# Changing a minibinder against a RelE/ParE family toxin

How does a small protein grip a surface where hydrocarbon and charge lie side by side? On this type II toxin-antitoxin system RelE/ParE family toxin from Corynebacterium variabile, leucines and isoleucines sit among arginines and glutamates, and a binder has to accommodate both. All structures and outcomes here are computed, and none is an experimental measurement.

Target sequence: MRKIRMSSLARQDLRGILEWSAERFGEDAMSRYKALIGTALRDLAADPDQPGCRPRPDLGQGKRSWHLRLSRDRVRGDRVLSLRHIILYRSDDDTVFVVGIVHESMDIARRSEPGSGEL

Starting binder: NKKLTLLSIVKKILKIAEYLGGGNALASDGFDLIDEWKDILSMKDLALVVYDLAKIFLERRYKKASGEDAEKIKKNIEKGLKFLEEWKKEIESQ

In silico complex, binder last:
């Protein structure tokens, strides 16, 4: 199983999602979103090339995306009500480098800038 | 000067939970985070995510403090935020 490395931007994205979830839907919703994101990171650590990931050459060589809905059915407990975030990452044989976690509506050009998702 | 370990992170969660007062979800959420993420993150990255979670709980408690104890609660939260920022410096020095 690969290790996960999170860029400072990816950490900032994670914190923003959890803050927003807690503010809008309460701490139980934040906890469920936290569990969903953790499940998705574990899915990527197990196999970053598994079916459902999308190549993202628009974000740079070797970049891929993983929509959180793809990990929904592996989450224990109550389901997350909003499943609209995407993990942006690259990987090598040992590591998955998470470069961002973005809302699907904000995905289009945000990560296409050269170097913007680098660790 | 202490090395980051799972035990050291657990101790930080418990200390922050004290600043938040009893009956809060940080300990439960923090321990769940450790259990779910410890095998896939470096110790440093795990500590940073725990730091982020703890900061969310402290800031929310500060914002929601009300009633006759509000100033006492806020004062304790300010101590917790200071403690948390010193811990972040330790994490980043790793």
């Amino acid at each position: 199983m690969r290790k996960i490395r999170m860029s400072s931007l990816a950490r900032q994205d994670l914190r923003g999602i959890l803050e927003w979830s807690a503010e809008r839907f309460g701490e139980d919703a934040m906890s469920r979103y936290k569990a969903l994101i953790g499940t998705a990171l574990r899915d990527l650590a197990a196999d970053p090339d598994q079916p459902g990931c999308r190549p993202r050459p628009d974000l740079g060589q070797g970049k891929r995306s993983w929509h959180l809905r793809l990990s929904r059915d592996r989450v224990r407990g109550d389901r997350v009500l909003s499943l609209r975030h995407i993990i942006l990452y690259r990987s090598d044989d040992d590591t998955v480098f998470v470069v961002g976690i973005v809302h699907e509506s904000m995905d289009i050009a945000r990560r296409s800038e050269p170097g913007s998702g680098e660790l | 000067n202490k090395k980051l370990t799972l035990l050291s992170i657990v101790k930080k969660i418990l200390k922050i939970a004290e600043y938040l007062g009893g009956g809060n979800a940080l300990a439960s959420d923090g321990f769940d985070l450790i259990d779910e993420w410890k095998d896939i993150l470096s110790m440093k990255d795990l500590a940073l995510v725990v730091y982020d979670l703890a900061k969310i709980f402290l800031e929310r408690r500060y914002k929601k403090a009300s009633g006759e104890d509000a100033e006492k609660i806020k004062k304790n939260i300010e101590k917790g935020l200071k403690f948390l920022e010193e811990w972040k410096k330790e994490i980043e020095s790793q």

The 94-residue binder meets the target through helix 2, helix 3 and the loop between them. Each variant is compared with the reference, the best design so far. Residues belong to the binder unless marked as the target's.

## I40->F

I40->F is expected to enhance affinity. Like isoleucine, phenylalanine at this loop position pairs its backbone with target I4 and rests against target I4, L41 and R42. The larger ring may fill this mostly nonpolar space better, and neighbouring D39 gains a salt bridge to target R42. This variant becomes the reference.

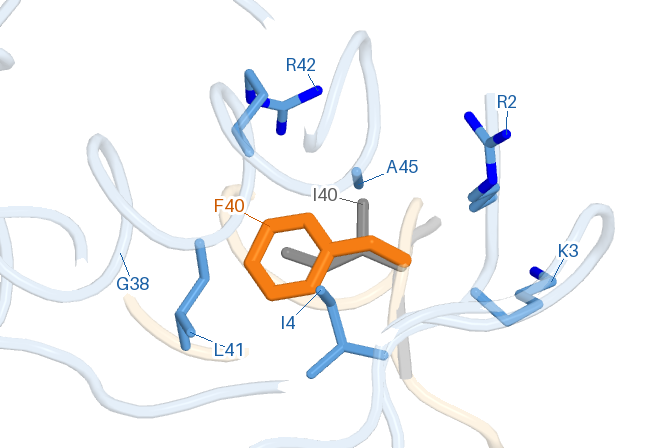
I40->F near target I4, L41 and R42, with the old side chain gray, the new one orange and target residues blue. Dashes in these pictures mark polar contacts in a single prediction; the text counts only contacts that most of the models share.

## D29->Q

D29->Q is expected to leave affinity about the same. On helix 2, a hydrogen bond to target S31 gives way to one with the backbone of target E27, while contact with target K34 persists. Lost contacts elsewhere, including the salt bridge from D52 to target R15, may offset any benefit. The reference stays.

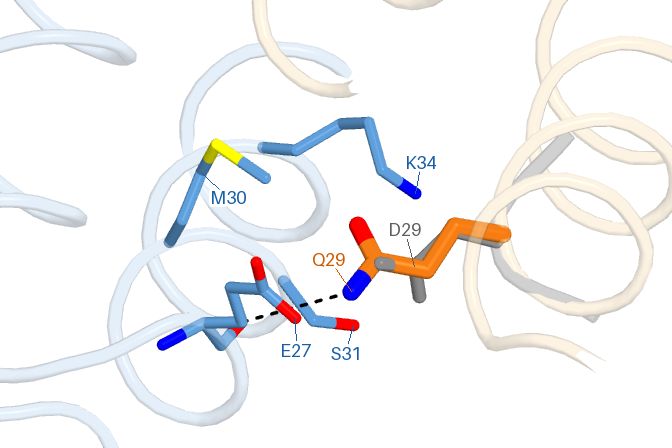
D29->Q beside target E27, S31 and K34.

## D29->Q, E36->Q and L48->A

Together, D29->Q, E36->Q and L48->A are expected to enhance affinity. Q36, on helix 2, keeps the backbone hydrogen bond to target R42, and its neutral amide, a donor as well as an acceptor, suits the helix opposite: it now bonds to target T39 and the A35 backbone and lies against target G38. Q29 again reaches the target E27 backbone, while A48 on helix 3 still touches target R11.

D29->Q alone made little difference, so the gain probably involves the other changes, which cannot be separated. All three enter the reference.

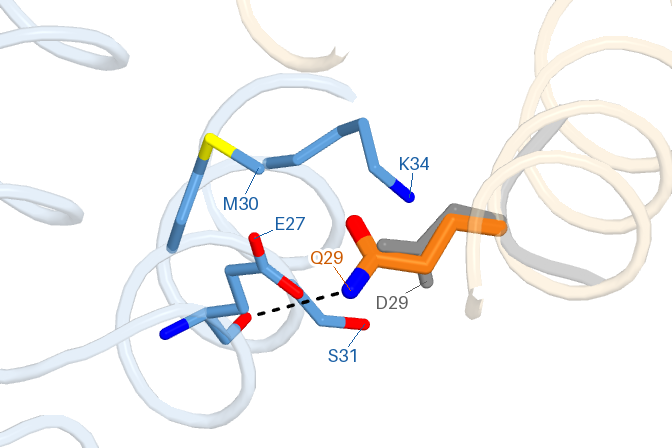
D29->Q near target E27, M30, S31 and K34.

## V49->L, Y51->V and I56->K

A large reduction in affinity is expected from V49->L, Y51->V and I56->K. No reliable complex emerges. In the reference's helix 3, V49 meets target L14, I56 meets target L18 and E19, and Y51 only grazes target R11. Crowding at 49 or charge beside target L18 could be responsible.

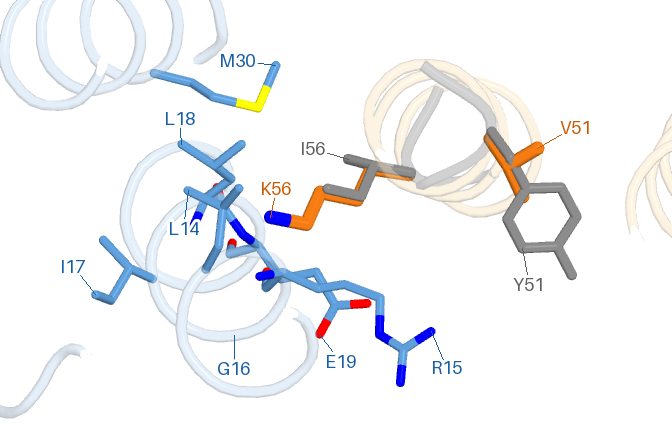
I56->K and Y51->V, overlaid on the reference pose, near target L14, R15, L18 and E19.

## F40->Y

F40->Y is expected to reduce affinity sharply. Tyrosine retains the backbone pairing with target I4 and even hydrogen-bonds to the target G38 backbone, although Q36 loses its bond to target R42. Burying a hydroxyl in these nonpolar surroundings may cost more than the new bond repays.

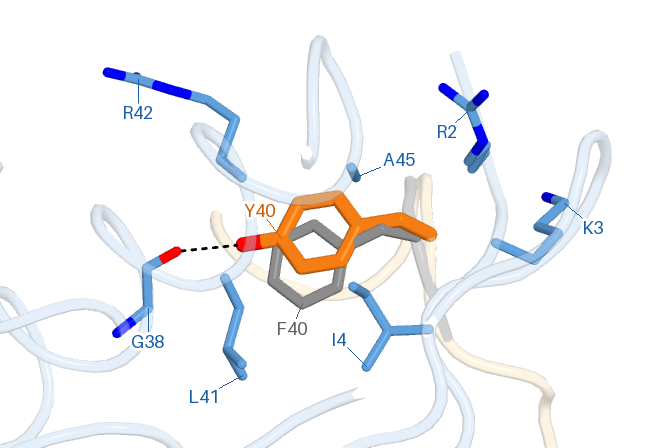
F40->Y among target I4, G38, L41, R42 and A45.

## F40->R

With F40->R, affinity is expected to fall steeply. The binder has no dependable placement. Arginine would bring positive charge to where the ring lay against target I4 and L41, and close to target R42, a likely mismatch on both counts.

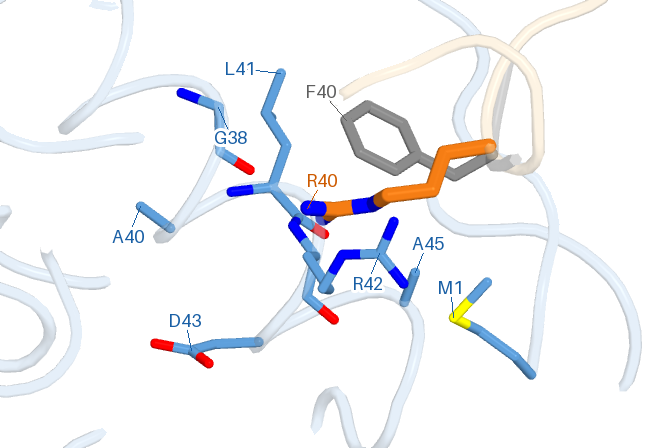
F40->R, overlaid on the reference pose, near target G38, L41 and R42.

## W37->Y

W37->Y is expected to reduce affinity greatly. Tryptophan reaches from helix 2 to target L14, I37, G38 and L41. Tyrosine adds hydrogen bonds to the backbone of target K34 and G38 but loses target L14 and I37, suggesting that broad nonpolar coverage matters more here.

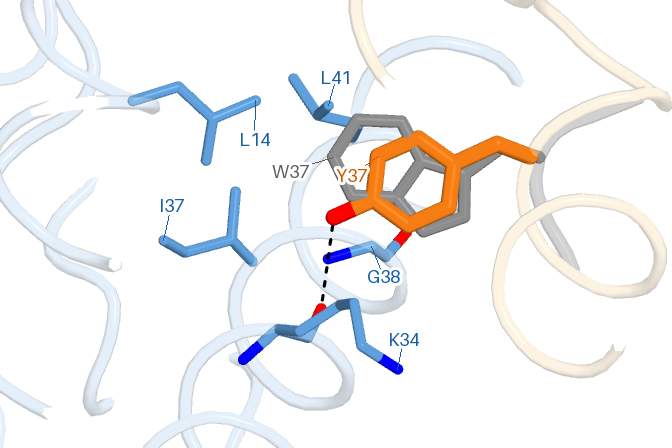
W37->Y with target L14, K34, I37, G38 and L41.

## A48->L, I56->Y and R60->H

Much lower affinity is expected for A48->L, I56->Y and R60->H. L48 still touches target R11, but Y56 trades target L18 for A22. Further along helix 3, R60 had salt bridges to target E23 and E27 and a hydrogen bond to the target A22 backbone; histidine only hydrogen-bonds to target E23. Q36 also sheds contacts, so the damage may have several sources.

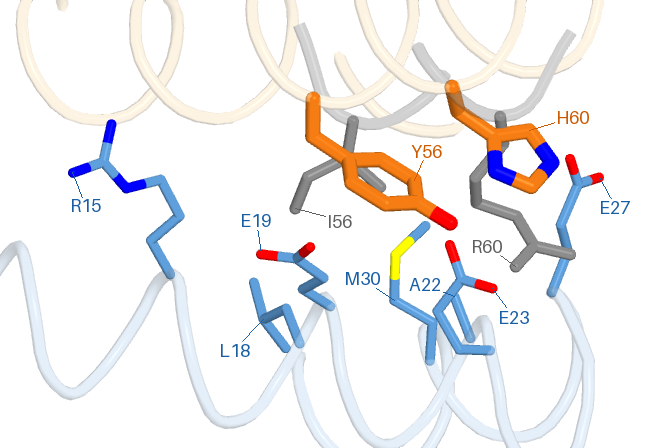
I56->Y and R60->H near target L18, E19, A22, E23 and E27.

## D52->E

Little change in affinity is expected from D52->E. Aspartate on helix 3 bridges target R11 and R15, whereas the longer glutamate engages only target R15. Keeping a negative charge beside these arginines may be sufficient. D52 is retained.

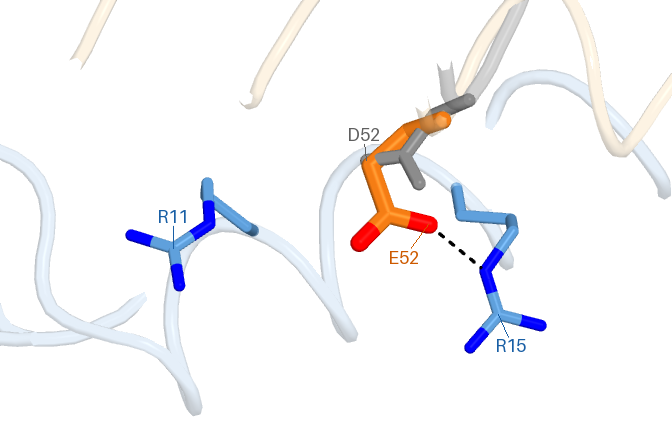
D52->E beside target R11 and R15.

## D39->M, F40->Y and Y51->E

The combination of D39->M, F40->Y and Y51->E is expected to reduce affinity substantially. Methionine gives up the loop's salt bridge to target R42 and backbone bond to target K3, and Y40 loses target G38 and L41. A new salt bridge from E51 to target R11 does not rescue a variant that includes the already costly F40->Y.

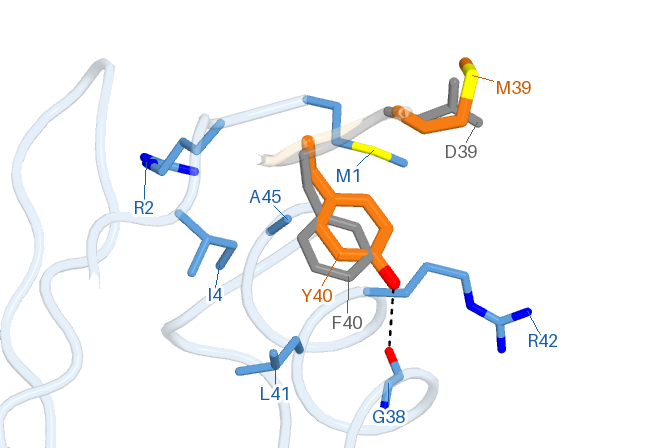
F40->Y and D39->M near target M1, I4, L41 and R42.

## L33->N, F57->L and R60->A

L33->N, F57->L and R60->A are expected to cause a major drop in affinity. On helix 2, N33 hydrogen-bonds to target K34 where leucine lay against it; on helix 3, L57 still meets target E27 and M30. A60 has no lasting contact. Losing the arginine's network is a plausible cause, even with R61 now bridging to target E27, but Q29 loses contacts too.

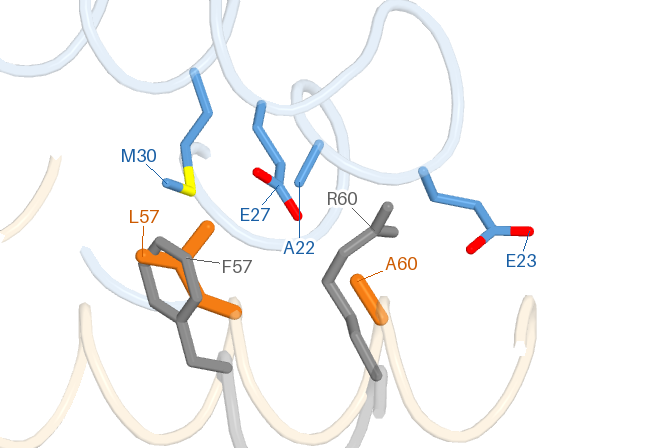
F57->L and R60->A near target A22, E23, E27 and M30.

## L33->W, L41->R and R60->F

Affinity is expected to be far lower with L33->W, L41->R and R60->F. The arrangement of the complex becomes uncertain. The changes add bulk beside target K34, put charge where the loop touched target I4, and remove the partner of target E23 and E27. Any of these could contribute.

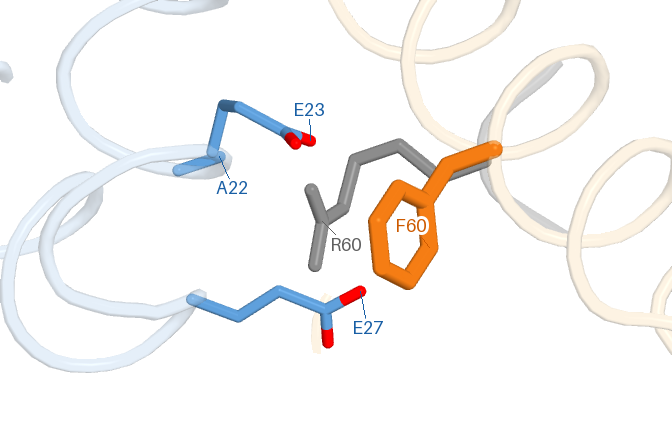
R60->F, overlaid on the reference pose, near target A22, E23 and E27.

## Y51->H, F57->Y and R60->Y

Y51->H, F57->Y and R60->Y are expected to reduce affinity. Position 51 remains marginal, and Y57 keeps target E27 and M30. Y60 lies against target A22, G26 and E27 but cannot form salt bridges. That contact, with R61 reaching target E27, may partly make up for the missing charge.

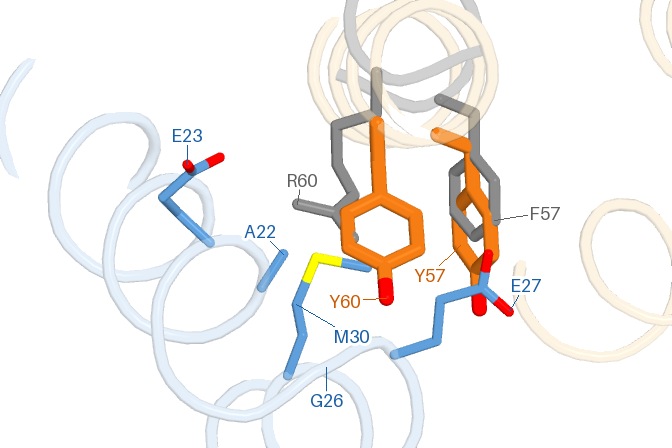
R60->Y and F57->Y near target A22, G26, E27 and M30.

## Q36->H, D52->N and F57->Y

For Q36->H, D52->N and F57->Y, the expectation is greatly reduced affinity. No convincing binding mode is found. Histidine may not reproduce glutamine's bonds to target A35 and T39, and asparagine removes the charge facing target R11 and R15. The individual effects remain unresolved.

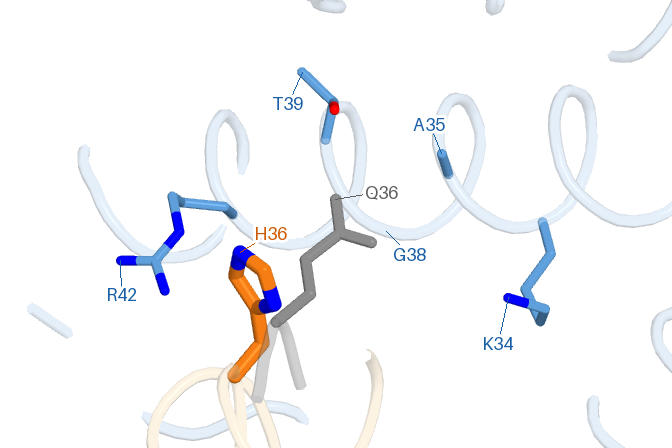
Q36->H, overlaid on the reference pose, near target A35, G38, T39 and R42.

## I56->H

I56->H is expected to reduce affinity severely. This change alone leaves the binder without a trustworthy position. Isoleucine covered target L18 and E19, and a flat, polar ring presumably fits there less well than a branched hydrocarbon.

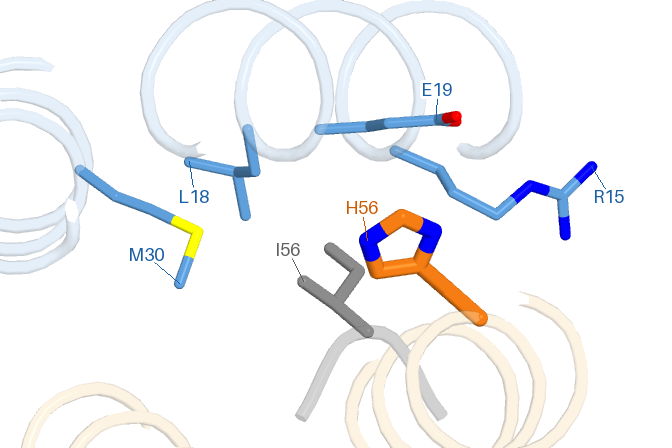
I56->H near target R15, L18, E19 and M30.

## L53->Q, I56->L and R60->Q

A steep loss of affinity is expected with L53->Q, I56->L and R60->Q. The docking is too uncertain to assign new contacts. Q53 makes polar a helix 3 position that met target M30 and K34, L56 alters the shape facing target L18, and Q60 lacks arginine's charge. Leucine at 56 cannot be judged separately.

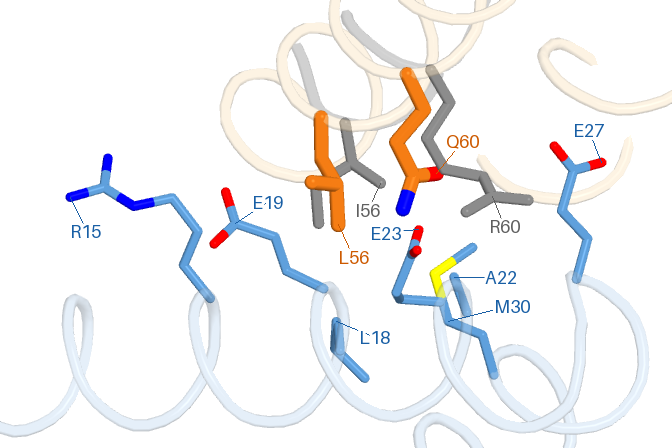
I56->L and R60->Q, overlaid on the reference pose, near target L18, E19, E23 and E27.

## K63->L

Affinity is expected to hold roughly steady with K63->L. This helix 3 lysine only brushes target E23, and leucine makes no persistent contact, as befits a position at the rim. K63 stays.

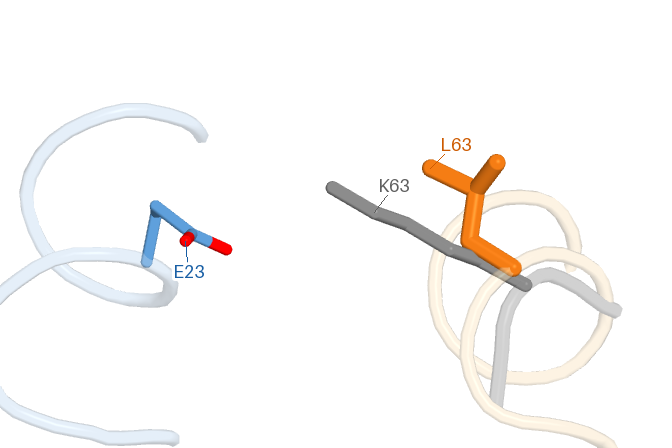
K63->L near target E23.

## F40->P

F40->P is expected to reduce affinity drastically. No well-defined complex results. Proline removes the aromatic ring, constrains the loop and has no backbone NH, which could disrupt the pairing with target I4.

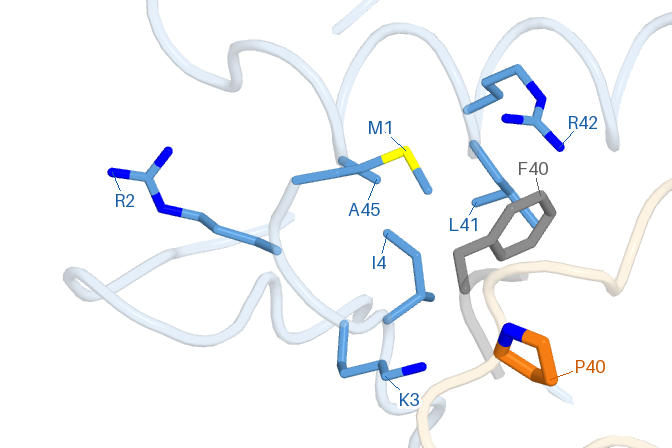
F40->P, overlaid on the reference pose, near target K3, I4, L41 and R42.

## I56->F, F57->N and R60->A

I56->F, F57->N and R60->A are expected to bring a large reduction in affinity. The binder's orientation is unresolved. Extra bulk at target L18, a polar group facing target M30 and lost salt bridges to target E23 and E27 may jointly unseat helix 3.

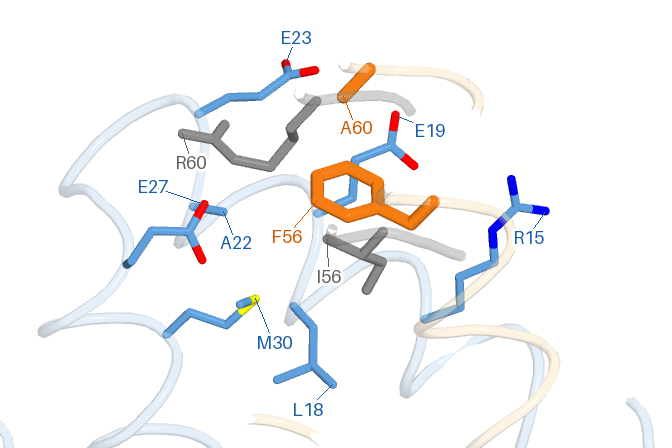
I56->F and R60->A, overlaid on the reference pose, near target L18, E23, E27 and M30.

## The resulting design

The best design carries D29->Q, E36->Q, I40->F and L48->A. Its interface is modelled with confidence, and its affinity is expected to be greatly enhanced over the start.

Final binder: NKKLTLLSIVKKILKIAEYLGGGNALASQGFDLIDQWKDFLSMKDLAAVVYDLAKIFLERRYKKASGEDAEKIKKNIEKGLKFLEEWKKEIESQ

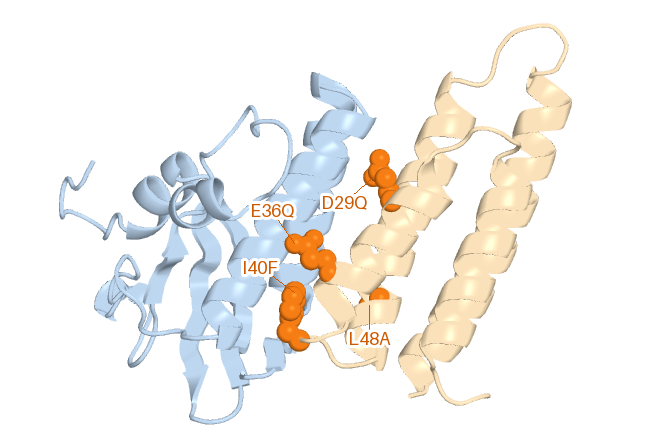
The final complex, with the target pale blue, the binder pale orange and changed side chains as orange spheres.

## What this target wants

The predictions favor nonpolar side chains of the appropriate shape at the centre: W37 over target L14, I37 and L41, F40 against target I4 and L41, and I56 on target L18. Single changes support each of these. V49, L53 and F57 extend that surface, although they are only changed in groups.

Around this centre, the models favor preserving the loop's backbone pairing with target I4 and matching charges: D39 with target R42, D45 with target R5, an acid at 52 with target R15, and R60 with target E23 and E27. Every variant lacking R60 fares worse, though each carries other changes. Glutamine at 36 and alanine at 48 are favored as part of a set, while 29 and 63 tolerate the alternatives tried.

The predictions argue against polar or charged replacements at 37, 40 and 56, and against proline at 40. At the centre of this site, an added hydrogen bond appears to be a poor exchange for a close nonpolar fit.